A tryptophan sits among the loops of this binding site, flanked by phenylalanines, glycines and acidic side chains. The target is a pentapeptide repeat-containing protein from Lentzea, possibly just one domain of it, and the binder is an antibody Fv.

Target: MTLRGTRFSGRADFTGTRFGSDLDCSGVRFGGRAVFRRAWFAGAASFAGTWFRGREDFVEAAFGGESSFENTRFENTRFGHRVHAG

Starting design: VH: QVQLVQSGGGVVQPRRSLRLSCAASGFTESTPQMHWVRQAPGKGLEWVAVIFLRRGRTYYADSVKGRFTVSRDNSKNTLYLQMNSLRAEDTSVYYCARVQFPFEPPEFLGFGLDTWGQGTLVTVSS VL: QPVLTQPPSASGSPGQRVTISCSGSSSYYGYTAMNWYQQLPGTAPKLLIYSNSNRPSGVPDRFSGSKSGTSASLAISGLQSEDEAVYYCAAKLIFRSNDLVFGGGTKLTVL

Numbering is sequential along each chain. Every structure and every shift in binding described here comes from computation, with no experiment to confirm it.

Initially, the heavy chain meets target Asp22, Trp40 and the stretch from Ala62 to Glu66, while the light chain covers target Phe58, Phe69, Phe74 and Phe79. Each mutant is built from, and compared with, the best so far: the working design.

## Mutant 1

What does heavy Phe52Trp + light Tyr31Asp + light Ile94Met do? It is expected to hurt badly, and no reliable complex emerges. Heavy Phe52 (CDR-H2) originally lies against target Gly65 and Glu66, and light Ile94 (CDR-L3) against target Phe63. Light Tyr31 (CDR-L1) hydrogen-bonds to target Glu56 and covers Phe58, Val59 and Phe79, a greasy patch that aspartate may be too short and polar to fill.

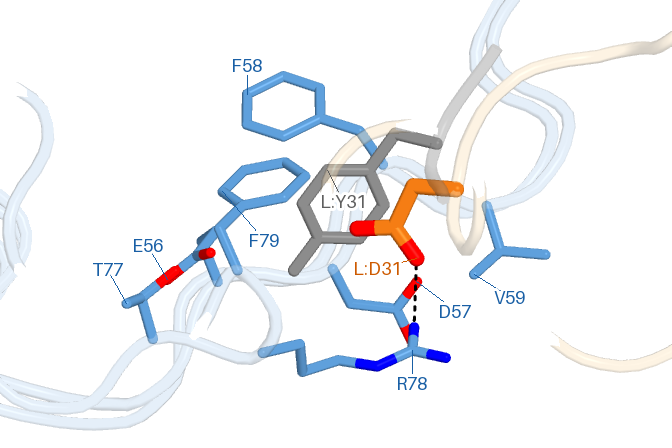
Light Tyr31Asp near target Glu56, Phe58 and Phe79, with the old side chain gray, the new orange and the target blue. Each close-up shows one of several predicted models, with close polar atoms joined by dashes; the description keeps to bonds found in a majority of the models.

## Mutant 2

How does heavy Phe52Ile + heavy Arg55Val + heavy Phe111Leu fare? A large loss is predicted, with the placement uncertain. Valine cannot reproduce heavy Arg55's salt bridge to target Asp22. Two flat rings also go, including heavy Phe111 (CDR-H3), which rests on target Ala62, Phe63 and Gly64.

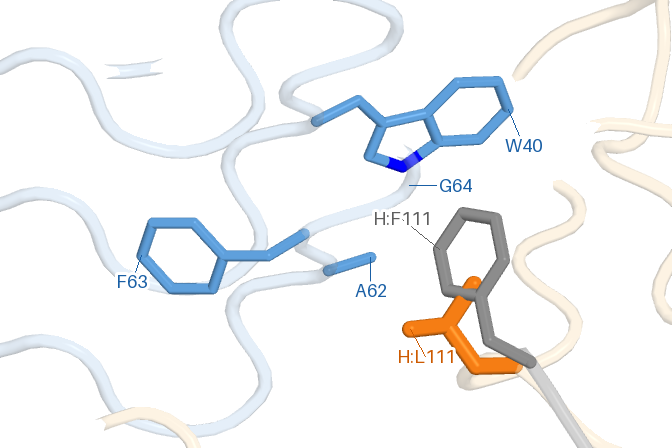
Heavy Phe111Leu beside target Trp40 and Ala62 to Gly64.

## Mutant 3

What follows from heavy Arg54Tyr + heavy Tyr59Trp + light Gly30Leu? The set is expected to hurt. In CDR-H2, Tyr54 still touches target Asp22 but loses the salt bridge, a plausible cause. Heavy Trp59 leans on target Glu66 as tyrosine does, and light position 30 makes no lasting contact either way.

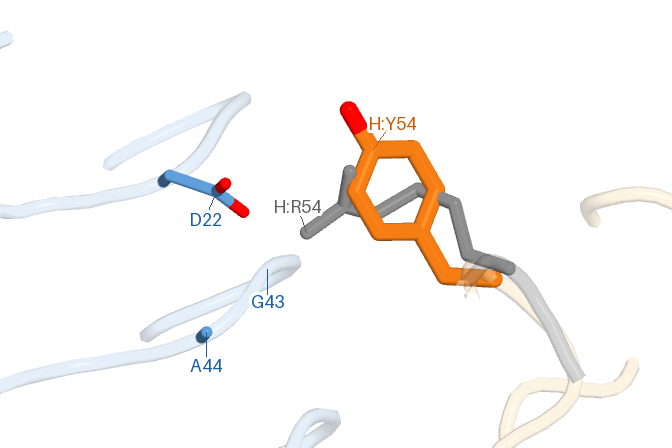
Heavy Arg54Tyr beside target Asp22.

## Mutant 4

Does heavy Phe52Arg + heavy Phe101Asp + heavy Pro102Phe change binding? It is expected to hurt severely, leaving no dependable model. Charges replace the ring over target Gly65 and the CDR-H3 ring against target Trp40 and Gly64. A bulky group also replaces the proline that grazes target Trp40. Any could be responsible.

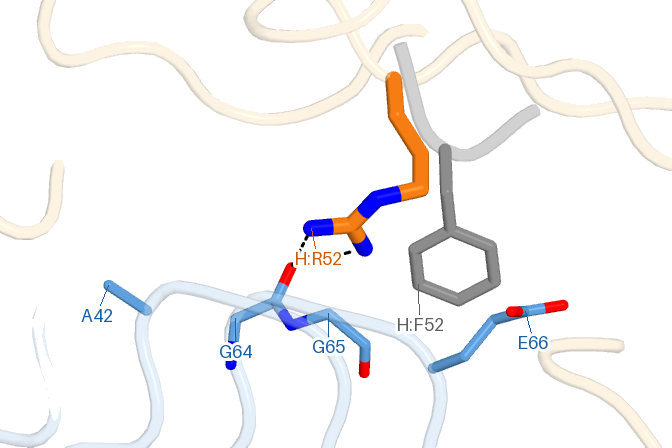
Heavy Phe52Arg near target Gly65 and Glu66.

## Mutant 5

What about heavy Phe101Glu + light Tyr29Phe + light Lys92Arg? This is expected to help, and becomes the working design. Heavy Glu101 keeps contact with target Trp40 and adds a salt bridge to Arg18, which the shorter aspartate might not reach. Light Arg92 (CDR-L3) hydrogen-bonds to the backbone of target Phe63 and Gly65, which lysine only brushes. Light position 29 stays off the interface, and light Ile94 gains a backbone hydrogen bond to target Ser67. The new polar links probably share the credit.

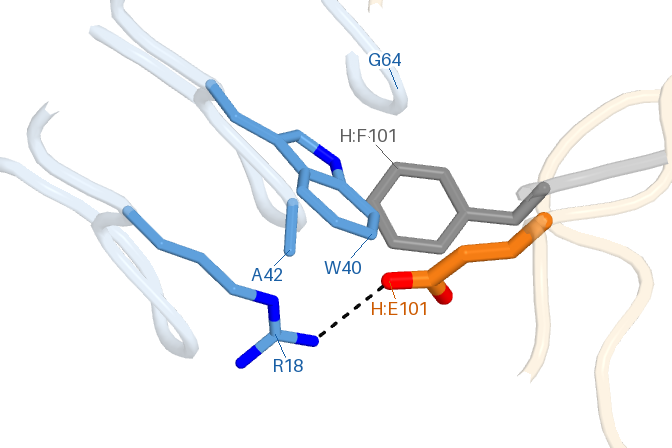
Heavy Phe101Glu with target Arg18 and Trp40.

## Mutant 6

Where does light Ile94Tyr + light Asn98Ile lead? Predicted binding falls sharply, and the pose is unresolved. In CDR-L3, isoleucine cannot supply Asn98's side-chain hydrogen bonding to target Ser67, while tyrosine may crowd target Phe63.

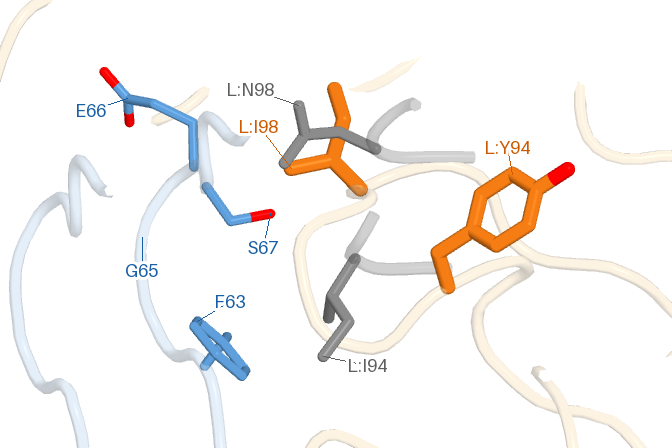
Light Ile94Tyr + light Asn98Ile, laid onto the earlier pose, near target Phe63 and Ser67.

## Mutant 7

What is the effect of heavy Pro32Asn + heavy Phe52His + light Gly30Tyr? It is expected to hurt. Heavy His52 retains the contacts with target Gly65 and Glu66, and light Tyr30 reaches target Arg78. Heavy Asn32 (CDR-H1) only skims the target, but neighbouring Gln33 loses its hydrogen bond to the target Phe63 backbone. Removing proline may loosen that loop.

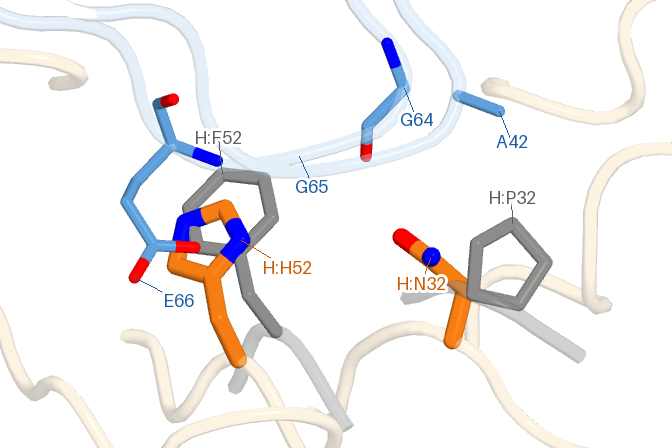
Heavy Phe52His + heavy Pro32Asn near target Gly64 to Glu66.

## Mutant 8

How does heavy Tyr59Lys + heavy Phe111Trp compare? Weaker binding is predicted. Despite its opposite charge, heavy Lys59 lets go of target Glu66. Heavy Trp111 keeps target Trp40, Ala62 and Gly64 but loses Phe63, and light Asn98 sheds its hydrogen bond to the target Ser67 backbone. The larger ring may disturb the fit.

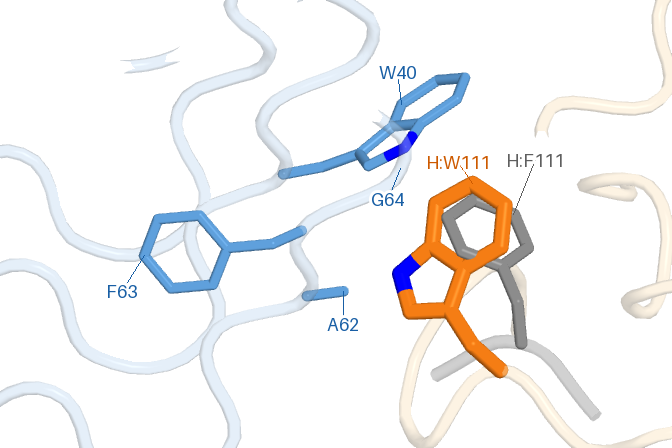
Heavy Phe111Trp with target Trp40, Ala62 and Phe63.

## Mutant 9

What comes of heavy Arg57Ile + light Asn52Glu + light Ile94Pro? The trio is expected to hurt greatly. Heavy Ile57 (CDR-H2) still meets target Glu66, light Pro94 preserves isoleucine's contacts, and light Glu52 (CDR-L2) loses only a faint touch on target Glu60. Heavy Arg55 gains a salt bridge to target Glu66, while heavy Gln33 again loses its bond to target Phe63. These shifts hardly explain so large a drop.

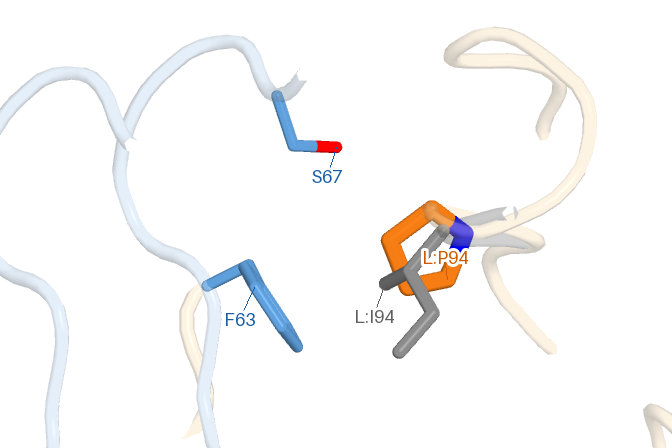
Light Ile94Pro beside target Phe63 and Ser67.

## Mutant 10

Does heavy Phe52Met + light Tyr31Val + light Arg96Asn make a difference? It is expected to hurt substantially, with no trustworthy placement. Light Arg96 (CDR-L3) is only marginally in touch with target Arg82, so suspicion falls on the rings lost from target Gly65 and the Phe58 patch.

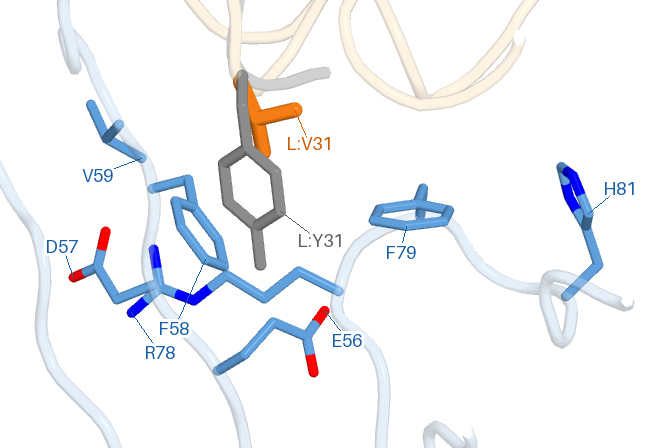
Light Tyr31Val near target Glu56, Phe58 and Phe79.

## Mutant 11

What happens with heavy Phe52His + light Tyr31Val? The predicted loss is large, and the complex is undefined. Heavy His52 is compatible with a pose in mutant 7, which points toward light Val31, probably too short to cover the patch and unable to hydrogen-bond through its side chain.

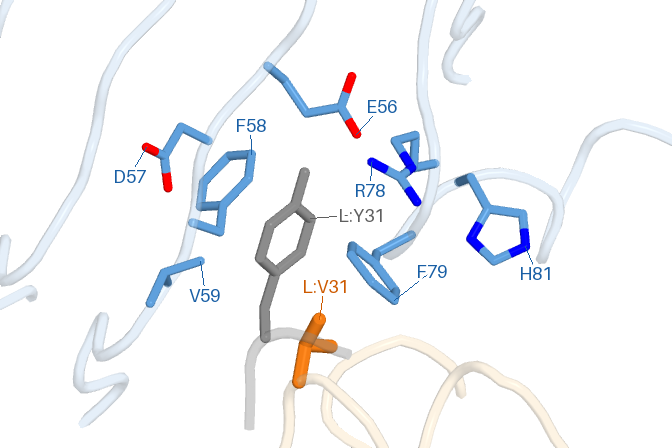
Light Tyr31Val beside target Phe58, Val59 and His81.

## Mutant 12

And heavy Phe52Leu + heavy Phe111Leu + light Tyr31Phe? These are expected to hurt considerably, yielding no credible pose. Light Phe31 keeps a ring but lacks the hydroxyl for bonding to target Glu56. Both leucines may also fit the target's glycine stretch less snugly than flat rings.

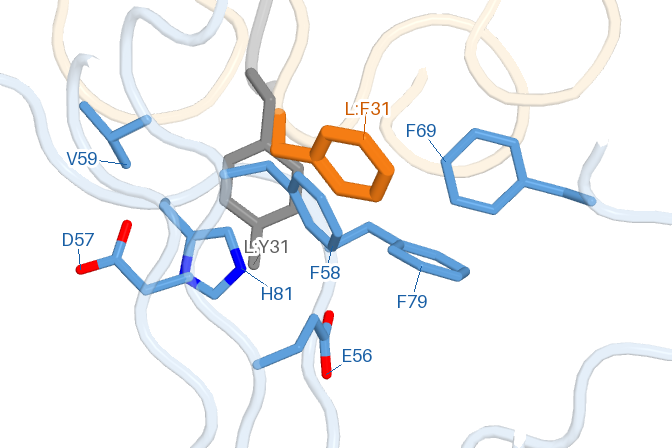
Light Tyr31Phe near target Glu56, Phe58 and Phe69.

## Mutant 13

How does heavy Phe111Leu + light Ser26Asn + light Ile94Arg turn out? Modelled binding drops steeply, without a settled pose. Light Ser26 (CDR-L1) touches target Phe79 in the working design, and light Arg94 would bring charge to target Phe63. Heavy Leu111 again accompanies a large loss, though never alone.

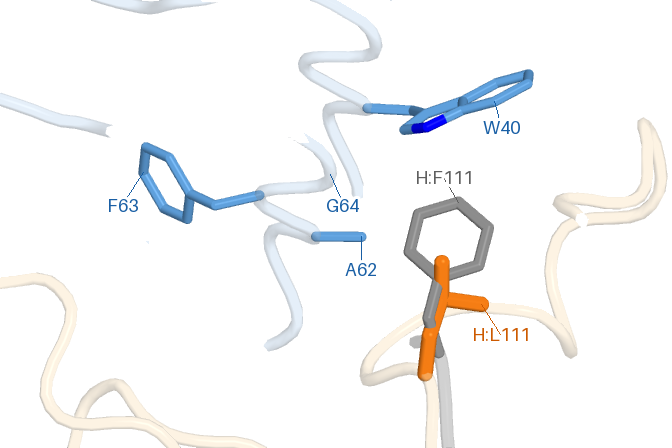
Heavy Phe111Leu near target Trp40 and Phe63.

## Mutant 14

What does heavy Leu109Arg + light Tyr31Glu bring? The pair is expected to help, and is carried forward. Heavy position 109 (CDR-H3) goes from slight contact with target Arg38 and Ala62 to nothing steady. Light Glu31 gives up tyrosine's hydrogen bonds to target Glu56 and Glu60, but still lies against Phe58, Val59 and Phe79 and now hydrogen-bonds to His81.

Reach plus a polar tip may distinguish glutamate from aspartate, valine and phenylalanine. However, it sits near the like charges of target Glu56 and Asp57, and neither substitution is tested alone.

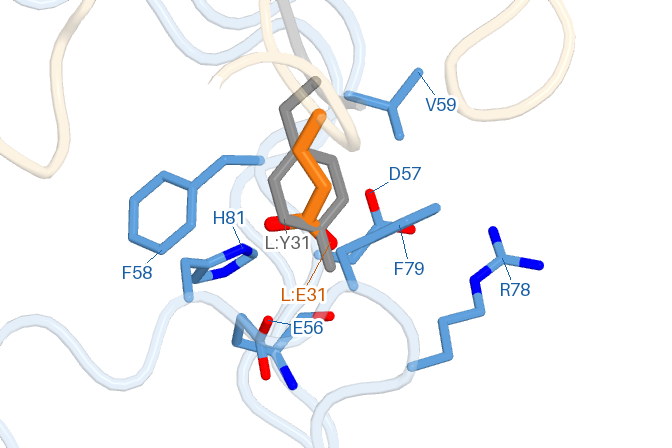
Light Tyr31Glu with target Glu56, Asp57 and His81.

## Mutant 15

What results from heavy Gln33Glu + heavy Arg54Asp + heavy Arg55Gly? It is expected to hurt markedly, and the pose becomes indeterminate. Heavy Asp54 would turn the salt bridge with target Asp22 into repulsion. Heavy Glu33 lacks the amide that donates hydrogen bonds to the target Phe63 and Gly64 backbone, and heavy Gly55 has no side chain to meet target Ala44.

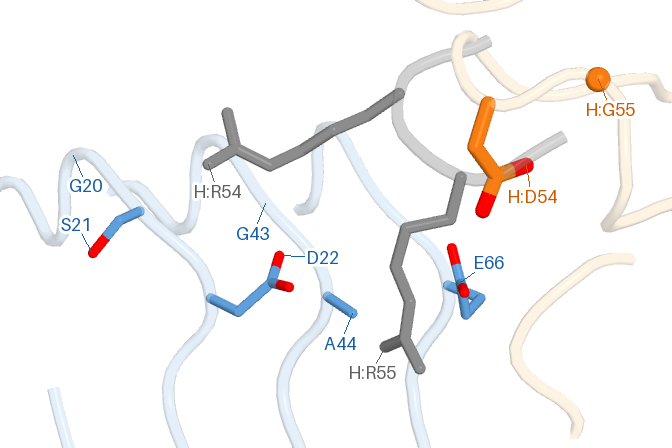
Heavy Arg54Asp + heavy Arg55Gly, laid onto the earlier pose, near target Asp22 and Ala44.

## What the target wants

The best design is mutant 14, which includes mutant 5's substitutions. It is predicted to bind far better than the start, with a moderately confident interface.

Final design: VH: QVQLVQSGGGVVQPRRSLRLSCAASGFTESTPQMHWVRQAPGKGLEWVAVIFLRRGRTYYADSVKGRFTVSRDNSKNTLYLQMNSLRAEDTSVYYCARVQEPFEPPEFRGFGLDTWGQGTLVTVSS VL: QPVLTQPPSASGSPGQRVTISCSGSSSYFGETAMNWYQQLPGTAPKLLIYSNSNRPSGVPDRFSGSKSGTSASLAISGLQSEDEAVYYCAARLIFRSNDLVFGGGTKLTVL

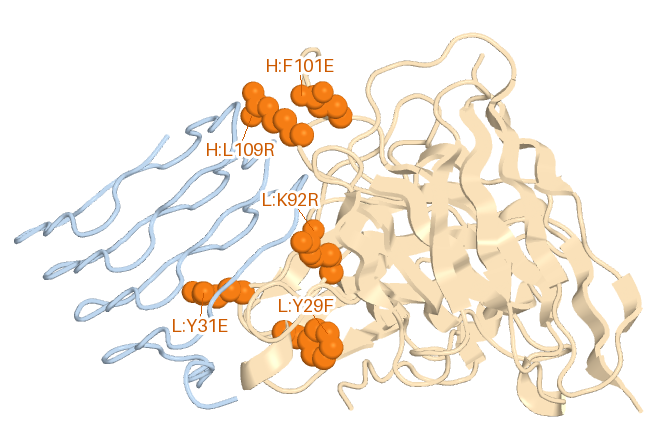
The final complex, target pale blue and binder pale orange, with changed side chains as orange spheres.

The predictions favor hydrogen-bond donors, heavy Gln33 and light Arg92, along the target backbone from Phe63 to Gly65, with light Asn98 bonding to target Ser67. They favor phenylalanines at heavy 52 and 111 over the glycine stretch, heavy Tyr59 against target Glu66, and light Ile94 against target Phe63. Light Phe95, never varied, covers target Phe58, Phe69 and Phe74.

The preferred charge pairs are heavy Arg54 with target Asp22 and heavy Glu101 with target Arg18. Light 31 appears to need a long, polar-tipped side chain.

With the caution that substitutions always come in groups, the predictions argue against replacing heavy Phe52 or Phe111, removing the positive charge facing target Asp22, or putting a short or purely nonpolar side chain at light 31.